# A nanobody on the helical face of a Fido domain protein

The target is a Fido domain-containing protein from Sordariomycetes, and the sequence shown may be one domain of it. The binder is a nanobody of 117 residues. Both chains are numbered sequentially, so the nanobody numbers follow no antibody scheme.

Target sequence: MNAFSRSMHEFQLLSSISTYSLEHSPLRIMSSAAPCRFLTVAQVKRLHMRHIAKASPTQPAMLESAVNSPVNHEHYGQKDLFVLAGVLAEKIALDHSYQDGNKRTALYAADMFLKMNGHQLQKRTNGESEAEFNEELSDAHVLVATRRWTPEDLGNYYRSIAEALVKNQED

Starting nanobody sequence: EVQLVESGGGLVQPGGSLRLSCAASGGTFRIYATGWFRQAPGKEREFVAAIDPIRGETAYADSVKGRFTISADNSKNTAYLQMNSLKPEDTAVYYCAKDTVDGGVDWGQGTLVTVSS

Predicted complex (target, then binder):
Amino acid sequence: MNAFSRSMHEFQLLSSISTYSLEHSPLRIMSSAAPCRFLTVAQVKRLHMRHIAKASPTQPAMLESAVNSPVNHEHYGQKDLFVLAGVLAEKIALDHSYQDGNKRTALYAADMFLKMNGHQLQKRTNGESEAEFNEELSDAHVLVATRRWTPEDLGNYYRSIAEALVKNQED
Amino acid sequence: EVQLVESGGGLVQPGGSLRLSCAASGGTFRIYATGWFRQAPGKEREFVAAIDPIRGETAYADSVKGRFTISADNSKNTAYLQMNSLKPEDTAVYYCAKDTVDGGVDWGQGTLVTVSS
């Protein structure tokens, strides 16, 4: 990469430095109304086995730590469901709980966490193909796994593509 | 695999306006920082403007603040540079640039803007 690519990246970091307050309004979204439902380690293992590979975690203590991380954040005051989903996904992707598929496991876990709490991540609003949307979703998790995004950035992305779940119709 | 296509360049008189477009195929602008750089003859390529859609922030070179505006339309996978109050010193080839997932930069082919009376 040339000097322009490094300057572009560094400029983006500078343009988002903490001299501006980041406006988080977590108390307006699910903050005090309903208790948050959290995934268990067993549920994440099941997601990995079903969607990725029949393999056990190579680092089971890391998986337990990742699954508990959003619980701890909520205990210490984080009430924004999307930020909590971002925390879960970041920890799964970064902690290398499995030999392979950690980013995809992170996606399925975040999706299940949000569904358990009334949201889903499959909003396509821009006329993009399904393949383009899936690539974007995959890239978002790579950005957090490589520490180019914070869990809050990933949470904001989840919010931008989330829909409230509509109750199924018993007609 | 991602391609960036600039358009909107041309000849304009001082004080005039142009809008440059950068359309992406094979990707989106929604999660990536996108920007514009320019290179005048005999000079180094320089930063003009950038937009970060996830953080909701924009940035501009001092030489264009107040005259140029960067924006994006996610429904069209397109970034725009509205250039007002153009001066002869704005004459350059303008390049669209997009951040990539692997930390690189994708570049467009460039579009020429000439500001001349």
């Amino acid at each position: 990469m040339n000097a322009f690519s490094r300057s572009m990246h560094e400029f983006q970091l500078l343009s988002s430095i903490s001299t501006y307050s980041l406006e988080h309004s977590p108390l307006r979204i699910m903050s005090s109304a309903a208790p948050c439902r959290f995934l268990t380690v067993a549920q994440v293992k099941r997601l990995h086995m079903r969607h990725i590979a029949k393999a056990s975690p190579t680092q089971p203590a890391m998986l337990e730590s990742a699954v508990n991380s959003p619980v701890n954040h909520e205990h210490y005051g984080q009430k924004d469901l999307f930020v909590l989903a971002g925390v879960l996904a970041e920890k799964i992707a970064l902690d290398h709980s499995y030999q392979d598929g950690n980013k995809r496991t992170a996606l399925y876990a975040a999706d299940m966490f949000l569904k358990m709490n009334g949201h889903q991540l499959q909003k396509r609003t821009n006329g993009e193909s399904e393949a383009e949307f899936n690539e974007e979703l995959s890239d978002a998790h790579v950005l957090v796994a490589t520490r180019r995004w914070t869990p809050e950035d990933l949470g904001n992305y989840y919010r931008s593509i989330a829909e409230a779940l509509v109750k199924n119709q018993e007609d | 695999e991602v391609q960036l296509v600039e358009s909107g360049g041309g000849l304009v008189q001082p004080g005039g306006s142009l809008r440059l477009s950068c359309a992406a195929s094979g990707g989106t602008f929604r999660i990536y920082a996108t920007g514009w750089f320019r290179q005048a003859p005999g000079k180094e390529r320089e930063f003009v403007a950038a937009i970060d859609p996830i953080r909701g922030e924009t940035a501009y070179a001092d030489s264009v603040k107040g005259r140029f505006t960067i924006s994006a339309d996610n429904s069209k996978n397109t970034a725009y540079l509205q250039m007002n109050s153009l001066k002869p010193e704005d004459t350059a080839v303008y390049y669209c640039a997009k951040d990539t997932v692997d930390g690189g930069v994708d570049w467009g082919q460039g579009t020429l803007v000439t500001v001349s009376s």

## The site

The target offers a mostly helical surface with two characters. One side is acidic, with E128, E132, E135, E136 and D139. Beside it lies a more apolar patch formed by V142, L143, W149 and Y157, with R148 on a loop and D153 on a helix nearby.

In the starting nanobody, CDR1 covers the acidic side: R30 forms salt bridges with E128 and E136, and Y32 hydrogen-bonds to D139. I31 and I54 pack around W149 and Y157, while R55 pairs with D153. In CDR3, the backbones of T100 and V101 hydrogen-bond to R148. Framework residues F37, F47 and W107 rest near the target's N-terminal segment, around F4, M8 and F11.

All structures and effects below are computed: each effect reflects how a structure prediction model scores the interface, and no experiment has confirmed any of them.

## CDR2 and CDR3 at the helices

The first variant combines E57→I in CDR2 with V101→L in CDR3. The pair is predicted to strengthen binding, and both mutations are carried forward. V101 packs on the target's D139 and V142; L101 keeps those contacts and adds L143, probably because leucine is the larger apolar side chain. Its backbone hydrogen bond to R148 remains. Residue 57 only grazes target serines before and after, and R30 loses its salt bridge with E128. The two mutations' shares cannot be separated.

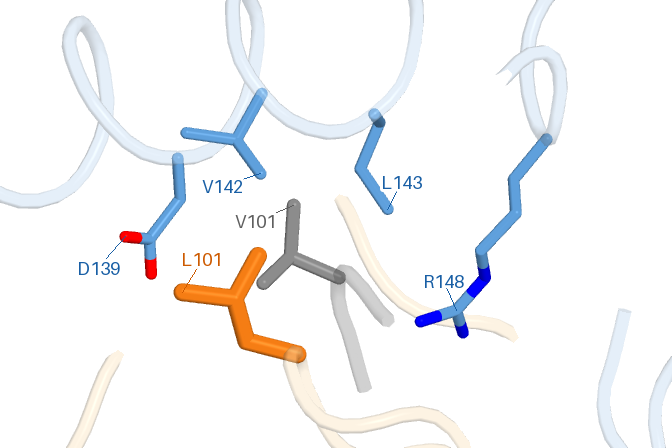
Close-up of V101→L with target residues D139, V142, L143 and R148, the old side chain in gray, the new one in orange and the target in blue. These views use one predicted model apiece and draw its polar contacts as dashes; some don't hold up in repeat predictions, and the text doesn't count them.

The next variant carries R30→K in CDR1 and I54→K in CDR2. It is predicted to be very harmful, and the best design so far stands. Beforehand, R30 pairs with E136, and I54 packs on W149, N156 and Y157. Afterward the model settles on no reliable placement, so there are no new contacts to read. A charged lysine probably suits the aromatic surroundings of residue 54 poorly, but the variant does not isolate that mutation.

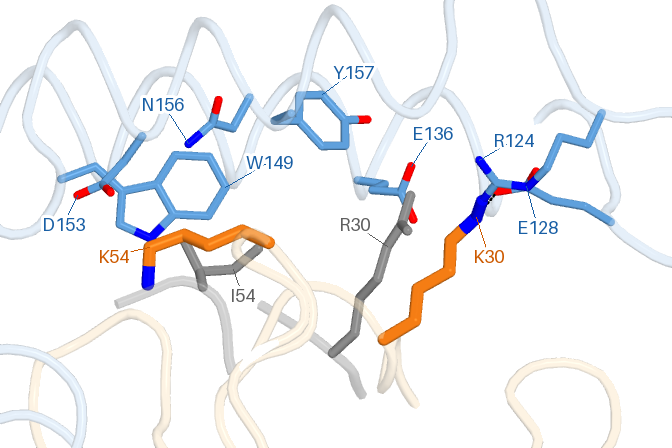
Close-up of R30→K and I54→K, with target residues including R124, E136, W149, D153 and Y157.

Now I57→V is paired with D99→N in CDR3. The predicted effect is close to neutral, and neither mutation is kept. V57 packs on the target's L14. N99 gives up a slight touch on R148 to pack on F11 and S15, with a hydrogen bond to S15. These added contacts bring no predicted gain.

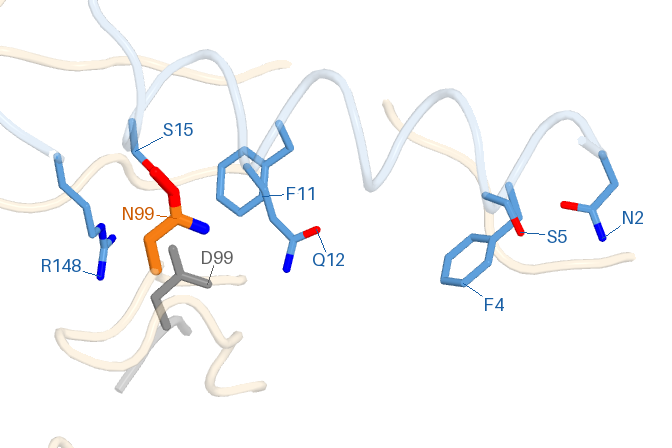
Close-up of D99→N, with target residues including F4, F11, S15 and R148.

R30→V and G56→R come next, and together they are predicted to be harmless; the best design so far is unchanged. V30 loses the salt bridge with E136 and packs on R124 instead. R56, where glycine made no lasting contact, packs on L27. The backbones of I54 and N74 also gain hydrogen bonds to N156 and N126. Those gains may offset the lost charge pair.

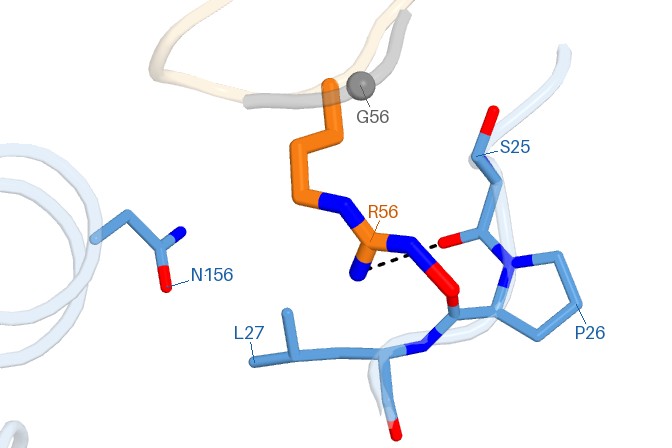
Close-up of G56→R, the old binder laid onto the new pose, with target residues S25, P26, L27 and N156.

## CDR1 and CDR3 around D139 and R148

This variant joins T34→R in CDR1 to T58→Y in CDR2. It is predicted to boost binding, and both mutations join the best design so far. Yet R34 has no lasting contact with the target, and Y58 merely brushes S21. R30 no longer sits close to the like-charged R124, while Y32 loses its packing on L143. The contacts offer no clear explanation for the gain.

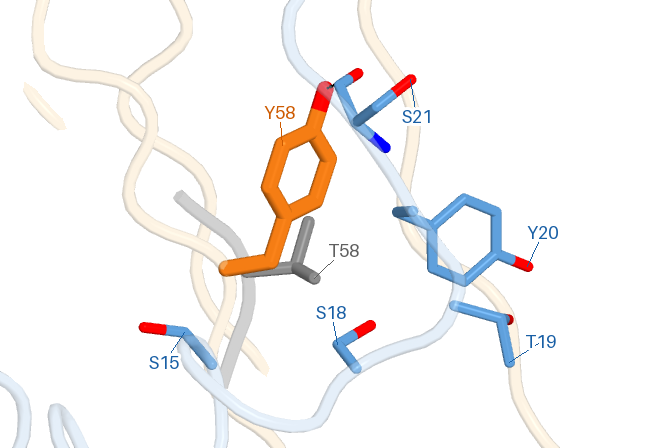
Close-up of T58→Y, with target residues S15, S18, T19, Y20 and S21.

Y32→I in CDR1 is then tried with T100→S in CDR3. The predicted effect is negative, and neither mutation is adopted. Y32 packs on D139 and hydrogen-bonds to it; I32 packs on L143 instead. S100 keeps the backbone hydrogen bond to R148, which makes Y32→I the likelier culprit, since isoleucine's side chain cannot hydrogen-bond to D139. T28 does gain a hydrogen bond there, but R30 and I31 lose packing on the acidic helix.

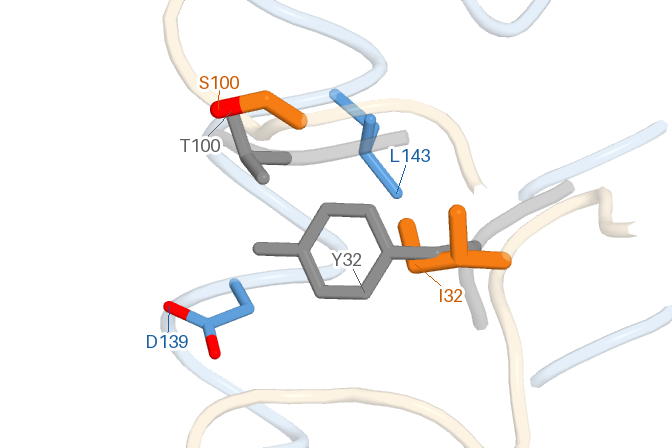
Close-up of Y32→I and T100→S, with target residues D139 and L143.

Y58→K and L101→F make up the following variant. They are predicted to weaken binding greatly, so Y58 and L101 stay. F101 retains its packing on D139, V142 and L143 and its backbone hydrogen bond to R148. Around it, however, D99 loses its salt bridge with R148 and T100 its backbone hydrogen bond to the same residue. The bulkier phenylalanine may disturb the loop, though K58, which loses the touch on S21, could also contribute.

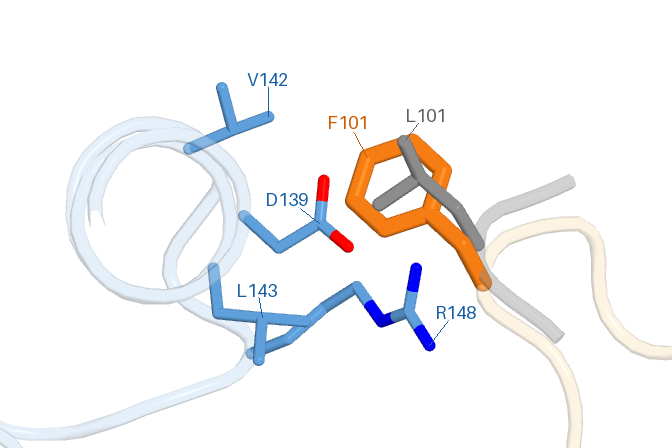
Close-up of L101→F, with target residues D139, V142, L143 and R148.

With T100→D and V105→Y, both mutations fall in CDR3. This variant is predicted to diminish binding, and the best design so far remains in place. D100 preserves the backbone hydrogen bond to R148. Y105 even gains contacts, packing on F4 and S5 and hydrogen-bonding to the backbone of S5. The listed contacts do not explain the loss.

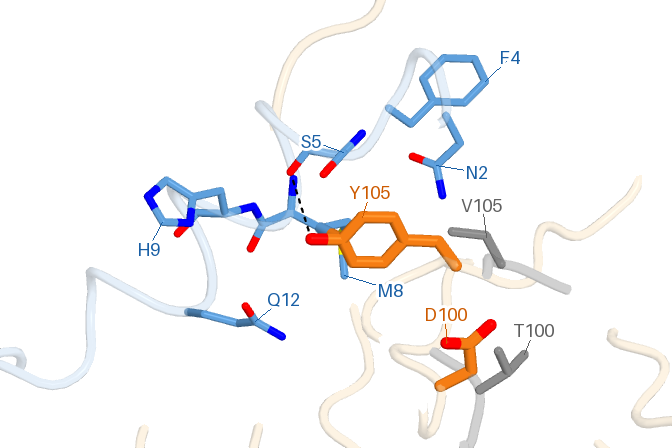
Close-up of V105→Y and T100→D, with target residues including F4, S5, M8 and Q12.

## The margins of CDR2 and CDR3

G56→L and A97→G are tested together. Binding is predicted to stay about the same, and neither mutation is retained. The nanobody's pose shifts, L56 lightly touches E23 and S25, and G97 lightly touches F4. Meanwhile, D99 loses its salt bridge with R148, and R30 packs against the like-charged R124. No single contact accounts for the even balance.

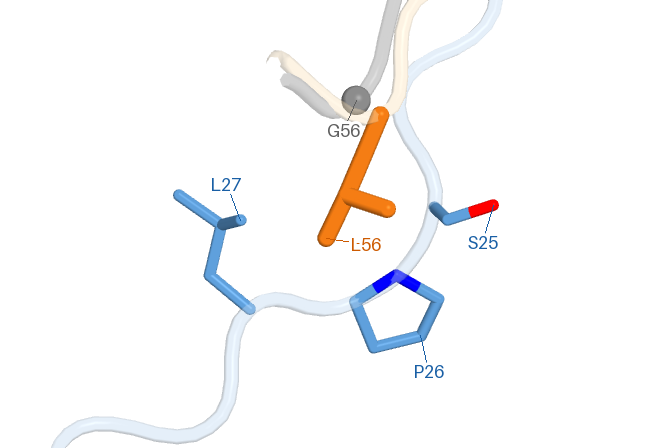
Close-up of G56→L, the old binder laid onto the new pose, with target residues S25, P26 and L27.

Y58→T is next combined with D99→E. The change is predicted to be harmless, and the best design so far keeps Y58 and D99. T58 loses the faint contact with S21. E99 holds the salt bridge with R148, as expected from its conserved negative charge, and also packs on F4.

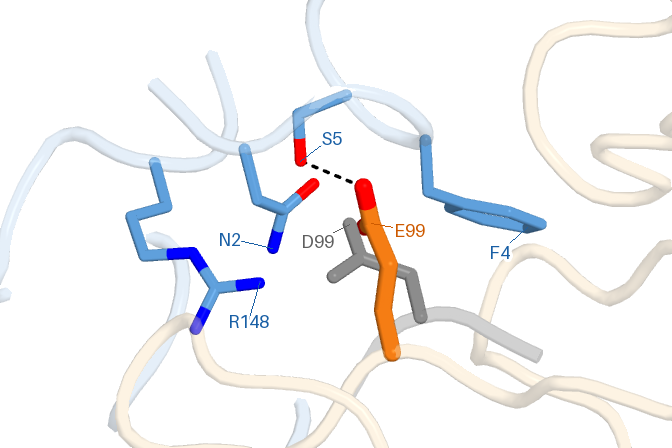
Close-up of D99→E, with target residues N2, F4, S5 and R148.

Two neighbors in CDR1 change in R30→H and I31→H. The predicted effect is strongly negative, and both are rejected. R30 had paired with E136, while I31 had packed on E136, D139, W149 and Y157; the model no longer finds a dependable pose. Since R30→V was tolerated alongside G56→R, suspicion falls more on I31→H, which puts a polar ring in place of an apolar side chain. The double change leaves this unproven.

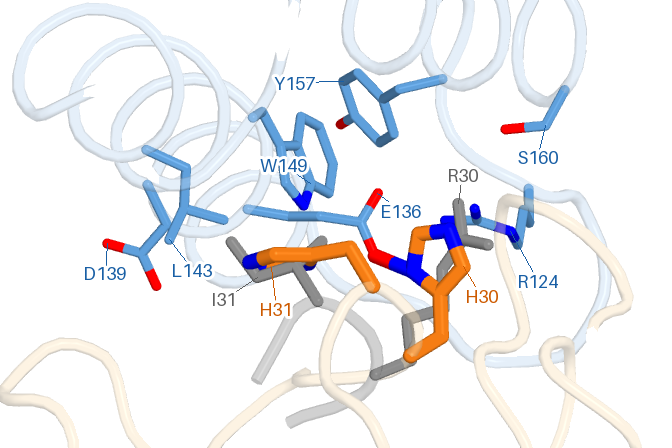
Close-up of I31→H and R30→H, with target residues including E136, D139, W149 and Y157.

P53→T and A59→W alter two CDR2 positions that make no lasting contact with the target. Neither replacement makes one either, and binding is predicted to be essentially unchanged, so the best design so far stands. Elsewhere, T28 gains a hydrogen bond to D139, and the side chain of R55 gains one to the backbone of R148. These extras bring no visible benefit.

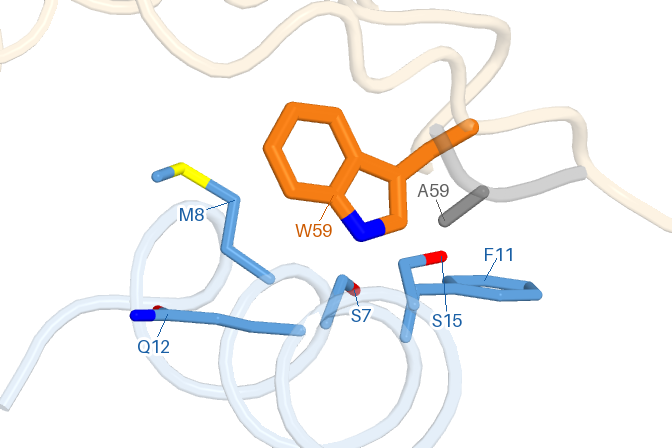
Close-up of A59→W, with target residues S7, M8, F11, Q12 and S15.

## The center of CDR2 and the turn of CDR3

Here I54→Y accompanies G103→A. The pair is predicted to be very harmful and is not carried forward. Y54 still packs on W149 and Y157 but loses the backbone hydrogen bond to N156 that I54 makes. The pose shifts, A103 no longer touches R148, and T100 loses its backbone hydrogen bond to R148. The larger tyrosine may not fit where isoleucine does, but G103→A could share the blame.

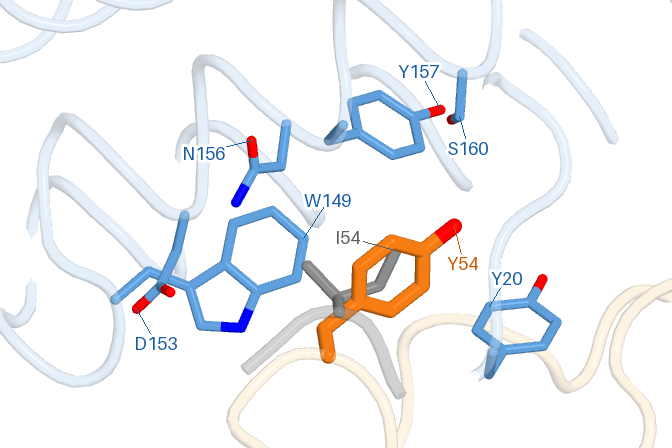
Close-up of I54→Y, with target residues including W149, D153, N156 and Y157.

P53→Q and T100→N follow. They are predicted to strengthen binding, and both enter the best design so far. Q53 makes no lasting contact, and N100 keeps the backbone hydrogen bond to R148 that T100 had. T28 gains packing on E135 while R30 loses packing on E136. The contacts leave the improvement unexplained.

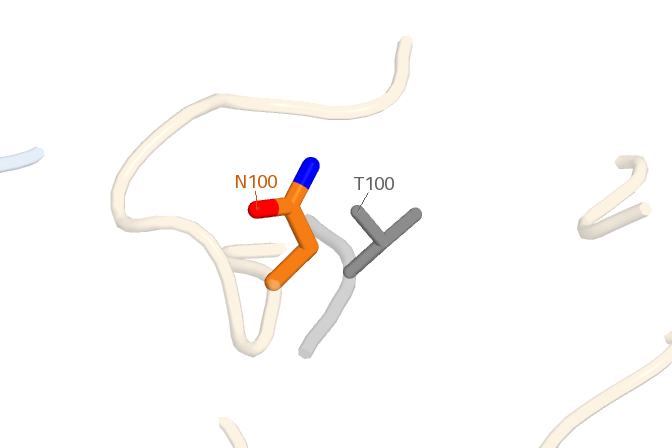
Close-up of T100→N, with no target residue close enough to be drawn.

I57→M and G103→N form another variant. It is predicted to weaken binding severely, and I57 and G103 are kept. M57 gains packing on S15, but the pose shifts: N103 loses the slight touch on R148, R30 its hydrogen bond to S160, and N100 its backbone hydrogen bond to R148. Glycine's small size may matter at 103, although M57 could be responsible.

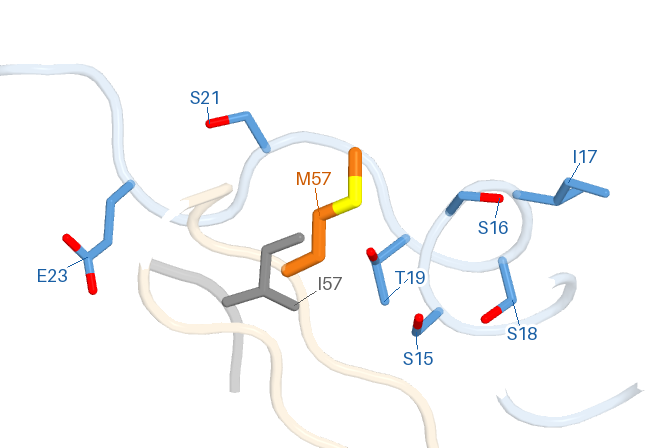
Close-up of I57→M, with target residues including S15, S18, S21 and E23.

The overall best is therefore the design carrying E57→I, V101→L, T34→R, T58→Y, P53→Q and T100→N. It is predicted to bind far better than the starting nanobody.

Final nanobody sequence: EVQLVESGGGLVQPGGSLRLSCAASGGTFRIYARGWFRQAPGKEREFVAAIDQIRGIYAYADSVKGRFTISADNSKNTAYLQMNSLKPEDTAVYYCAKDNLDGGVDWGQGTLVTVSS

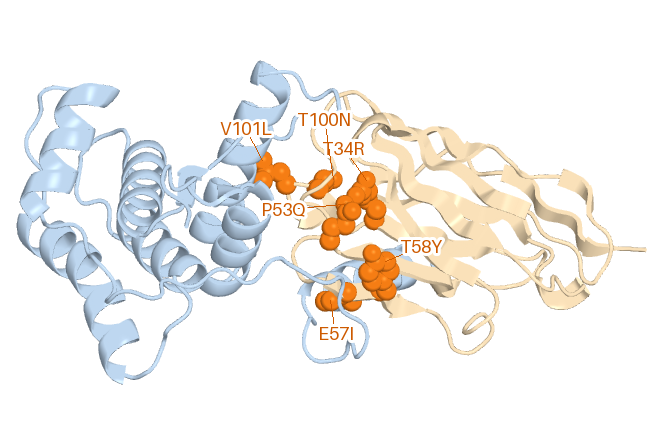
The whole final complex, with the target in pale blue, the binder in pale orange and the side chains that differ from the start as orange spheres.

## What this target wants from a binder

The predictions favor apolar side chains at 31 and 54, where isoleucines pack around W149 and Y157. Lysine and tyrosine at 54, and histidine at 31, all appear in strongly harmful pairs, so polar or bulkier replacements there look risky. At 101, leucine suits the patch beside V142 and L143; phenylalanine keeps the contacts but appears in a much weaker variant.

On the acidic side, Y32 is worth keeping for its hydrogen bond to D139. R30 pairs with E136 in the final design, but valine's tolerance in one pair suggests that this charge is useful rather than indispensable. R55 complements D153 and was never varied. An acidic residue at 99 can pair with R148, though variants without that salt bridge sometimes hold level.

The backbone hydrogen bond from residue 100 to R148 deserves protection: whenever a posed variant loses it, predicted binding falls sharply. Keeping it is not sufficient, as the serine and aspartate variants show. Glycine at 103 is the safer choice, since both replacements accompany large losses.

Finally, added contacts are a poor guide by themselves. Y105 and M57 both gain them in weaker variants, while the helpful pairs T34→R with T58→Y and P53→Q with T100→N add almost none directly.